# Variants of a minibinder against a Croceicoccus McjB domain protein

The target is the microcin J25-processing protein McjB C-terminal domain-containing protein from Croceicoccus.

Target sequence: MTRVRLRALEAMALLLAARMIVRFVPLRRLGRILGKSEPYALRQDVGAVSAEDELAARQCAAAVRRAAFRLPGTLCLPQAIGLRWMMERRGMDSTVVVGIRPAGERGTAHDLHAWVELNGQTILGDSDGMHASLLQFRS

Starting binder: GPFNYGFASKRRQKEFEDYIKENPEKLAKLIEKIKKELPDLSDEDIKELAKDYAFVGYPFLGSPEPFSKEAFKAFMKQVREYYKRQ

The predicted pose of the binder on its target:
């Protein structure tokens, strides 16, 4: 079985688990899964990341994206959790960021987005540039 | 498919709305703080920003970060930058 197929199976399984957690865990407890929250604007050191680790992280992110495409209704938070778990299993740190849309598209409670960053770059969950980063959750 | 934020399911929104109904003073205080930082915004825009900020913080109650001085200042800086680009 190729490494690509193994990552795809892993991503699918972890996304399904993350969807169940997000669906059934009470909102007030969901933060325990994401870890300790910090203000996003802090320039926190993410340590040196080797080219090898960066490639592996991007491959995991691609696997999560492909799995989410095959699982209709998979939302941004389950995807961020799924990628967090794939990276943790490989000994890699990640940052889950939660942001809000302050401009123009108001009037609903659906103004939130979650994504994953590595070294300050978004590797999963690209926004349309309309989200202000609020909190981060370092692994 | 349609963009949907996991946090914003009907159930999560209802849970948060119930919390705010039980604690209306928390939202009112946050609105006042935002109004001091962003006086040029309409009252409706300030109210919507306050609700979004509080919604993100609700899962993390018992932690200072969502409502800490540092988190609030960082959020205000990001919001000012976004409105400058508009």
């Amino acid at each position: 079985m190729t490494r690509v197929r193994l990552r795809a199976l892993e991503a699918m399984a972890l996304l399904l688990a993350a969807r169940m957690i997000v669906r059934f865990v009470p909102l007030r407890r969901l933060g325990r899964i994401l870890g300790k929250s910090e203000p996003y604007a802090l320039r926190q050191d993410v340590g040196a990341v080797s080219a090898e680790d960066e490639l592996a992280a991007r491959q995991c992110a691609a696997a999560v994206r492909r799995a989410a495409f095959r699982l209709p209704g998979t939302l941004c938070l389950p995807q961020a959790i799924g990628l967090r778990w794939m990276m943790e299993r490989r000994g890699m740190d990640s940052t889950v960021v939660v942001g809000i849309r302050p401009a123009g598209e108001r009037g609903t409670a659906h103004d939130l987005h979650a994504w994953v960053e590595l070294n300050g770059q978004t590797i999963l969950g690209d926004s349309d540039g309309m989200h202000a980063s609020l909190l981060q959750f370092r692994s | 498919g349609p963009f949907n934020y996991g946090f914003a399911s009907k159930r999560r929104q209802k849970e948060f709305e119930d919390y705010i109904k039980e604690n209306p003073e928390k939202l009112a205080k946050l609105i006042e703080k935002i109004k001091k930082e962003l006086p040029d915004l309409s009252d409706e825009d300030i109210k919507e920003l306050a609700k979004d900020y509080a919604f993100v913080g609700y899962p993390f109650l018992g932690s200072p970060e969502p409502f800490s001085k540092e988190a609030f200042k960082a959020f205000m800086k990001q919001v000012r930058e976004y409105y400058k680009r508009q």

Every structure and binding effect described here is a computational prediction, not a measurement.

## Helices 3 and 4 around target Pro102

Round 1 applies p.Leu49Ala + p.Tyr82Phe to the binder. Leu49, in helix 3, grazes target Ile100 and Pro102, while Tyr82, in helix 4, rests against target Pro102 and Met130. Predicted affinity falls, and the starting design stays. The variant cannot be placed reliably on the target, so contacts offer no explanation.

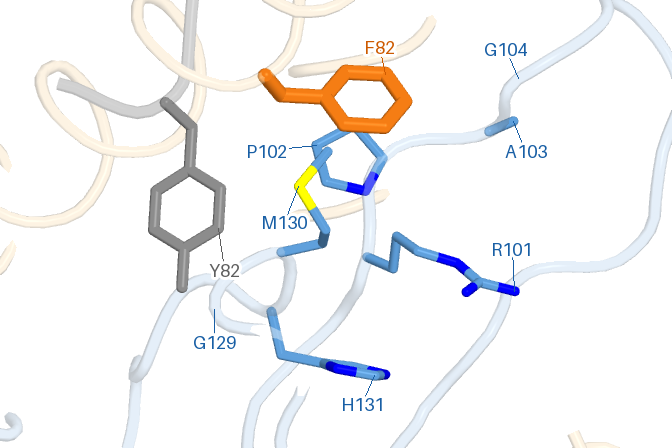
The p.Tyr82Phe site, with the old side chain gray, the new one orange, and target residues, including Pro102 and Met130, blue. Each close-up shows one of several predicted models, with close polar atoms joined by dashes; the text counts only contacts that most of the models share.

Round 2 tries p.Asp52Arg + p.Tyr82Ile, changing the same tyrosine and a helix 3 aspartate that lies against target Ile100. Predicted affinity is much higher, and both substitutions are kept. Arg52 adds a salt bridge to target Asp111 and hydrogen bonds to the target backbone at Arg101 and Pro102, while Ile82 extends the packing to target His131 and Ala132. Either could account for the gain.

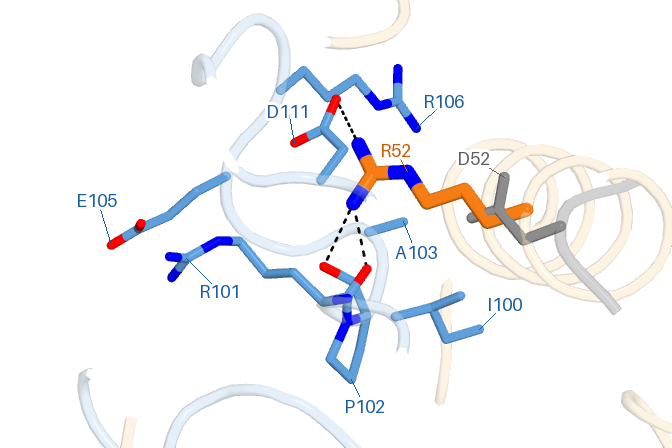
The p.Asp52Arg site with target Ile100, Arg101, Pro102 and Asp111.

## The N-terminal loop, helix 1 and helix 3

In round 3, p.Asn4Tyr replaces a loop residue that hydrogen-bonds to the backbone of target His110 and Leu112. Predicted affinity is essentially unchanged, so Asn4 stays. Tyr4 finds no lasting contact, which suggests those hydrogen bonds are dispensable.

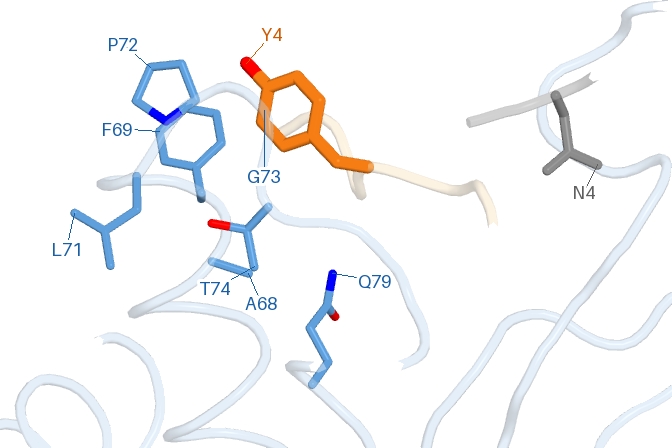
The p.Asn4Tyr site near target Phe69 and Pro72, with the old binder superposed on the new pose.

Round 4 combines p.Tyr5Phe + p.Arg52Trp. Tyr5, in the loop, only brushes target Leu75 and Ala109, whereas Arg52 pairs with target Asp111. The combination is expected to hurt and is dropped. Phe5 settles among target Leu77, Val98 and Leu112, but Trp52 loses arginine's polar contacts. Its bulk may fit poorly, though neither substitution is isolated.

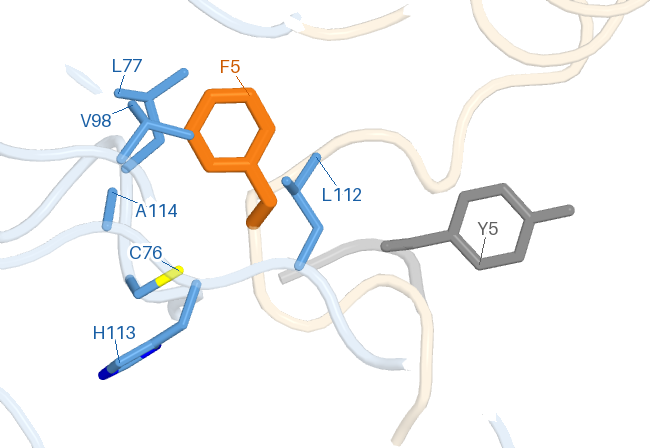
The p.Tyr5Phe site with target Leu77, Val98 and Leu112, old binder superposed.

Round 5 brings p.Arg12Trp + p.Gly57Leu. Arg12, in helix 1, touches target Leu27 and hydrogen-bonds to the backbone of target Val22 and Val25; Gly57, in helix 3, has no stable contact. Predicted affinity rises, making this the best design so far. Trp12 keeps the Val25 bond and nestles among target Val22, Leu27, Leu30 and Leu77, while Leu57 reaches target Leu134 and Leu135. Both plausibly bury more hydrophobic surface.

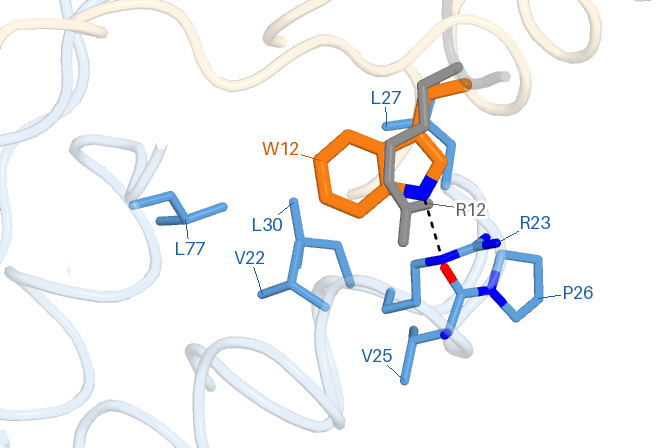
The p.Arg12Trp site with target Val22, Leu27, Leu30 and Leu77.

Round 6, p.Ala8Leu + p.Leu57Gly, enlarges a loop alanine that skims target Leu112 and removes the side chain covering target Leu134 and Leu135. Predicted affinity is lower, and neither is kept. Leu8 merely grazes target Leu75, and Gly57 loses the packing. That fits a useful role for Leu57, although Leu8 may carry its own cost.

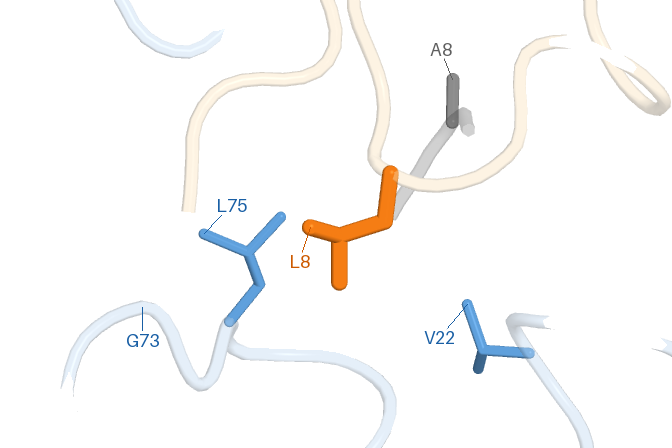
The p.Ala8Leu site with target Val22 and Leu75, old binder superposed.

## The rim of the interface

Round 7 tests p.Leu49Phe alone, at a leucine now resting on target Pro102. Predicted affinity falls sharply, so leucine stays. Phe49 holds no contact with the target, and binder Val56 and Phe60 lose some hydrophobic packing. The ring probably disturbs how helix 3 sits.

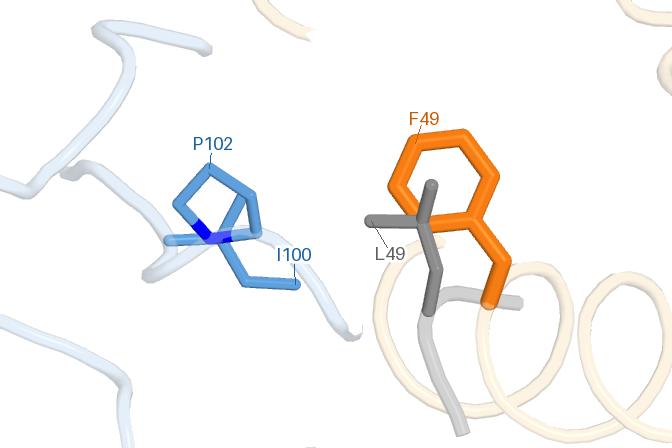
The p.Leu49Phe site with target Ile100 and Pro102.

In round 8, p.Phe67Arg changes a loop residue lying across target Ser37, Glu38, Pro39 and Leu135. This is expected to hurt badly and is discarded. The binder shifts, and Arg67 ends up near target Lys36. Lost aromatic packing and repulsion between positive charges are the likely causes.

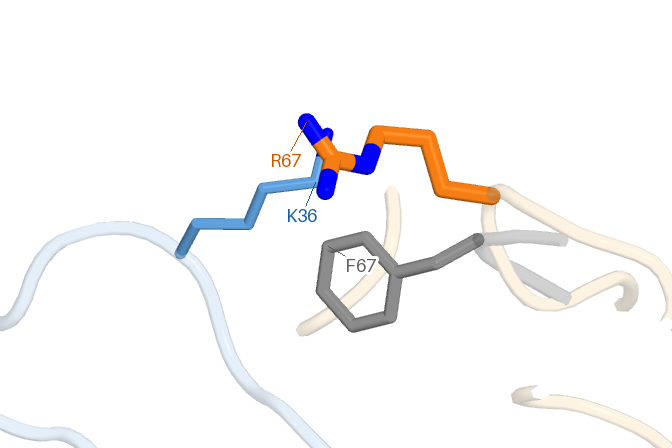
The p.Phe67Arg site with target Lys36, old binder superposed.

Round 9 puts p.Glu15Pro into helix 1, where the glutamate forms a salt bridge with target Arg28 and hydrogen bonds to the backbone of target Leu27 and Arg28. Predicted affinity holds level, and Glu15 is retained. Pro15 makes none of these contacts, but binder Phe7 gains a backbone hydrogen bond with target Leu77. That may compensate, or the glutamate's contacts may be worth little.

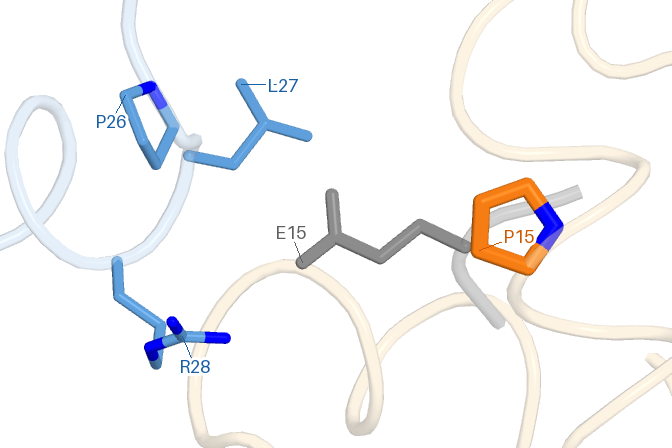
The p.Glu15Pro site with target Pro26, Leu27 and Arg28.

Round 10 pairs p.Leu49Ile + p.Ile82Tyr. Both old residues touch target Pro102, and Ile82 also spans target Met130 to Ala132. Predicted affinity falls, and the pair is set aside. In a shifted pose, Ile49 scarcely reaches Pro102, and Tyr82 gains target Ala103 but gives up His131 and Ala132. Poorer fit at either position could be responsible.

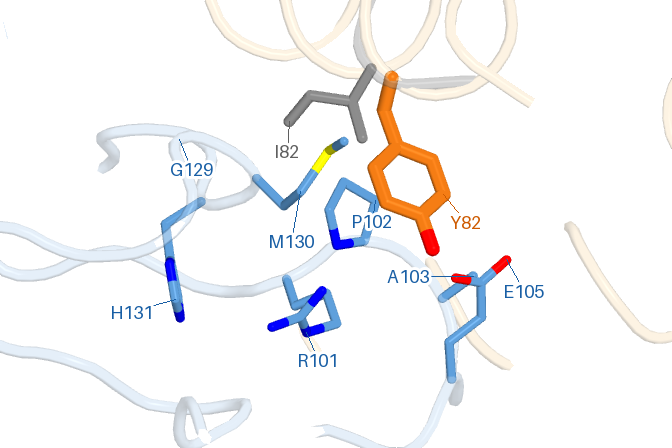
The p.Ile82Tyr site with target Pro102, Ala103 and Met130.

## The target's strands and adjoining loops

Round 11 makes p.Phe7Ile + p.Arg52Glu. Phe7, in the N-terminal loop, sits among target Cys76, Leu77, Val98 and Leu112, and Arg52 still pairs with target Asp111. Predicted affinity is far lower, and both are rejected. The binder moves, leaving Ile7 without a stable partner and Glu52 just brushing target His110. Losing the ring and bringing an acid toward Asp111 are both plausible costs.

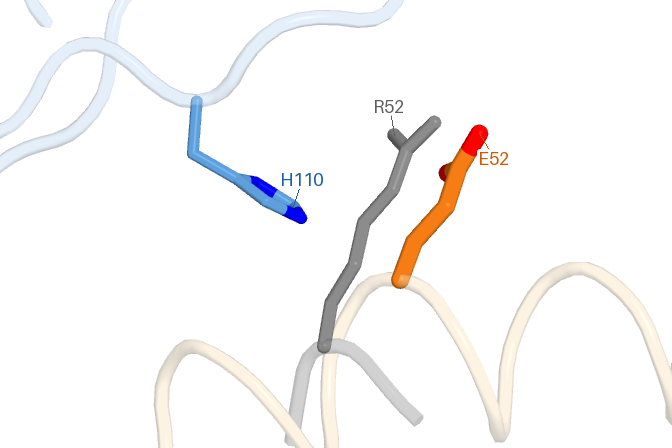
The p.Arg52Glu site with target His110, old binder superposed.

Round 12, p.Tyr5Asn + p.Tyr83Trp, replaces one tyrosine against target His113 and another, in helix 4, against target Pro102 and Ala103. Predicted affinity hardly moves, so neither is adopted. As the pose shifts, Asn5 hydrogen-bonds to the backbone of target Ala109 and Leu112, while Trp83 loses steady contact. The positions may be tolerant, or the effects may cancel.

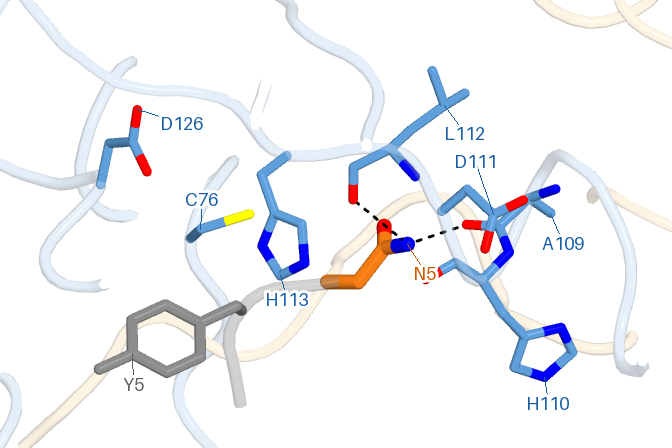
The p.Tyr5Asn site with target Ala109, Leu112 and His113.

Round 13 introduces p.Phe55Lys + p.Val79Trp. Phe55, in helix 3, bridges target Leu27 and Leu112, and Val79, in helix 4, meets target Pro102. The pair is expected to hurt and is not kept. Lys55 gains a salt bridge to target Asp111 but leaves Leu27, while Trp79 adds target Ile100 and Ala132. Perhaps these gains cannot offset the lost phenyl ring, or tryptophan crowds its neighbours.

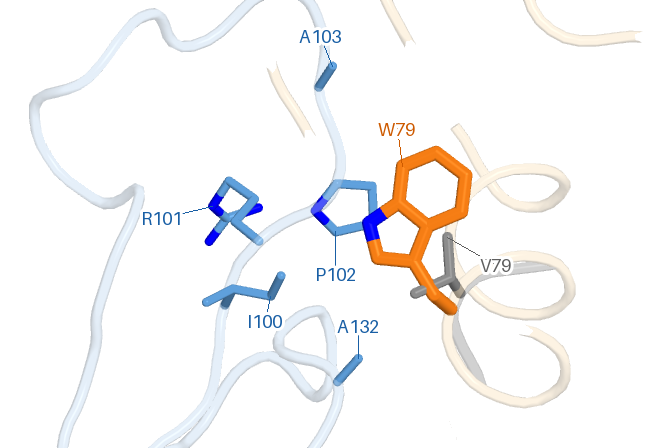
The p.Val79Trp site with target Ile100, Pro102 and Ala132.

Round 14 alters helix 3 with p.Leu49Gly + p.Val56Glu. Leu49 touches target Pro102, and Val56 lies on target Val98, Leu134 and Leu135. Predicted affinity falls steeply, leaving the best design so far in place. The binder shifts, Gly49 has no stable contact, and Glu56 meets target His110 instead. A charge probably cannot stay on that hydrophobic patch, and glycine may also loosen the helix.

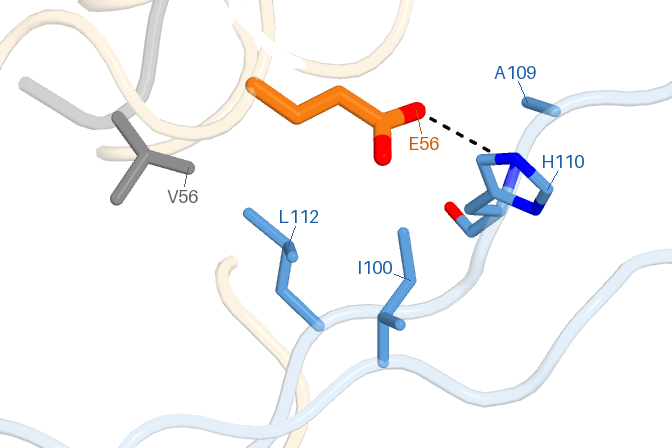
The p.Val56Glu site with target Ile100, His110 and Leu112, old binder superposed.

Round 15 is p.Arg52Ala, trimming the side chain that touches target Ile100, pairs with Asp111 and bonds to the Arg101 backbone. Predicted affinity is higher, and alanine is carried forward. It touches only Ile100, but the binder resettles, bringing its Pro59 onto target Leu30 and its Glu65 onto target Pro39. The salt bridge appears unnecessary, and a small residue may allow better seating.

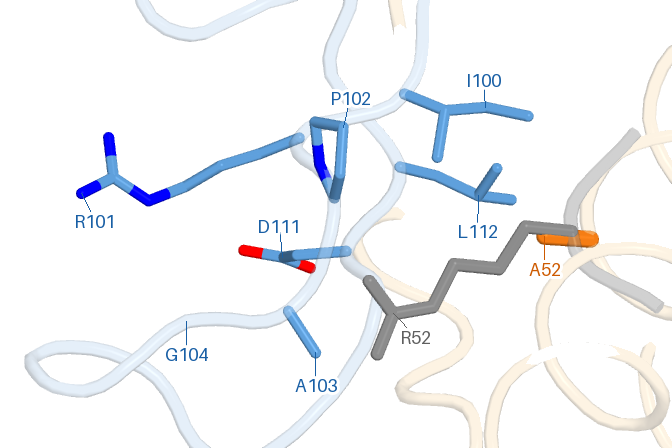
The p.Arg52Ala site with target Ile100, Arg101 and Asp111.

## Helix 4 and the surface around target Ala132

Round 16 applies p.Val56Trp + p.Ile82Pro. Val56 now contacts target Val98, Ile100, Leu134 and Leu135, and Ile82 covers target Pro102 and Met130 to Ala132. Predicted affinity is much lower, so both are discarded. Trp56 trades target Ile100 and Leu134 for Leu112 and Phe137, while Pro82 retains only Ala132. Tryptophan may be too large, and proline may distort helix 4.

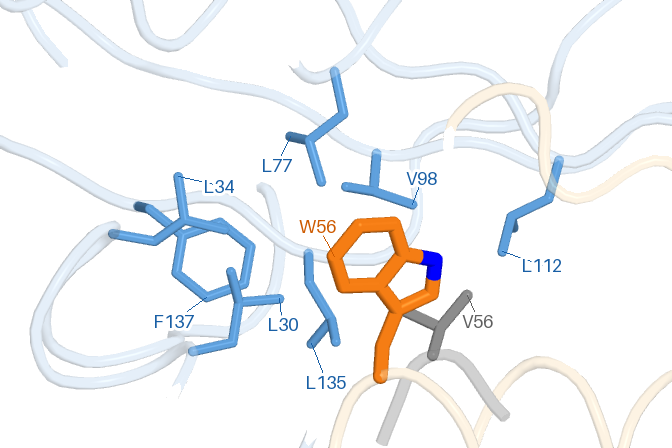
The p.Val56Trp site with target Val98, Leu112, Leu135 and Phe137.

Round 17 tries p.Gly6Ile + p.Phe75Tyr. Gly6, in the loop, lightly touches target Leu75, Asp111 and Leu112; Phe75, in helix 4, covers target Ile100, Ala132 and Leu134. Predicted affinity falls, and neither is retained. Ile6 reaches target Cys76 and His113 as binder Phe7 loses them, and Tyr75 keeps only Leu134. Competition within the loop or a hydroxyl on a nonpolar surface could explain this.

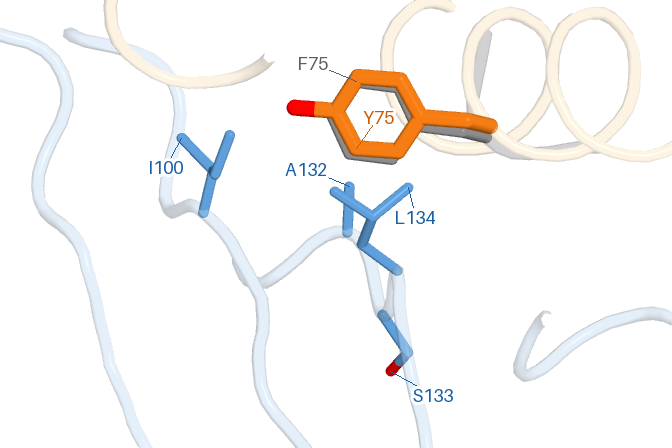
The p.Phe75Tyr site with target Ile100, Ala132 and Leu134.

In round 18, p.Tyr83Arg replaces a residue that leans on target Pro102 and hydrogen-bonds to the backbone of target Ala103. Predicted affinity is about the same, and tyrosine stays. Arg83 reproduces both contacts, which probably explains the tolerance.

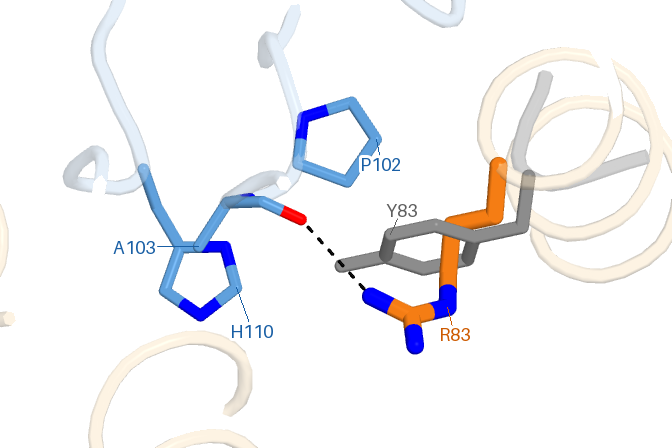
The p.Tyr83Arg site with target Pro102, Ala103 and His110.

## What the target wants from a binder

The best design overall carries p.Arg12Trp + p.Asp52Ala + p.Gly57Leu + p.Tyr82Ile relative to the start. Its predicted affinity is far higher, and its interface is modelled with confidence.

Its sequence: GPFNYGFASKRWQKEFEDYIKENPEKLAKLIEKIKKELPDLSDEDIKELAKAYAFVLYPFLGSPEPFSKEAFKAFMKQVREIYKRQ

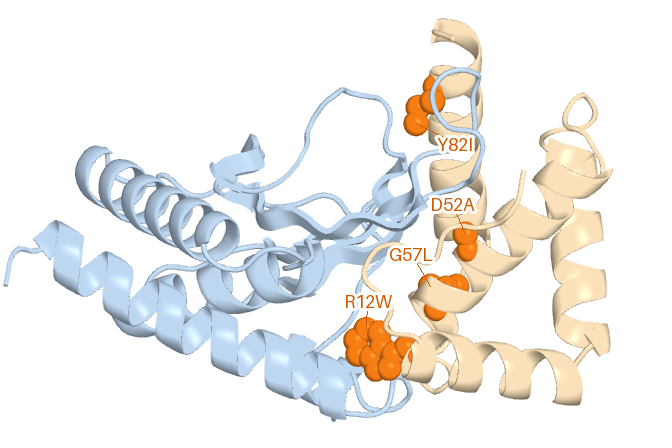
The whole final complex, target pale blue and binder pale orange, with side chains that differ from the start as orange spheres.

The predictions favor well-fitted hydrophobic side chains over three areas of the target. On the strand surface of Val98, Ile100, Leu112, Leu134 and Leu135, they favor phenylalanine at binder positions 7, 55 and 75, a compact valine at 56, leucine at 57 and a small alanine at 52. The patch around target Val22, Leu27 and Leu30 suits tryptophan at binder position 12. Around target Pro102 and Met130, the preferred binder residues are Leu49, Val79 and Ile82.

Single substitutions support Leu49 over phenylalanine, Ala52 over arginine and, in the loop before helix 4, Phe67 over arginine. The other preferences rest on paired substitutions and are less certain. Binder positions 4, 15 and 83 tolerate the replacements tried, and salt bridges are a poor guide to predicted affinity here.

The predictions argue against an aromatic ring at binder position 49 and a positive charge near target Lys36. More tentatively, they disfavor an acid at binder position 52, charge or bulk at 56, and glycine or proline at the contact positions tested in helices 3 and 4.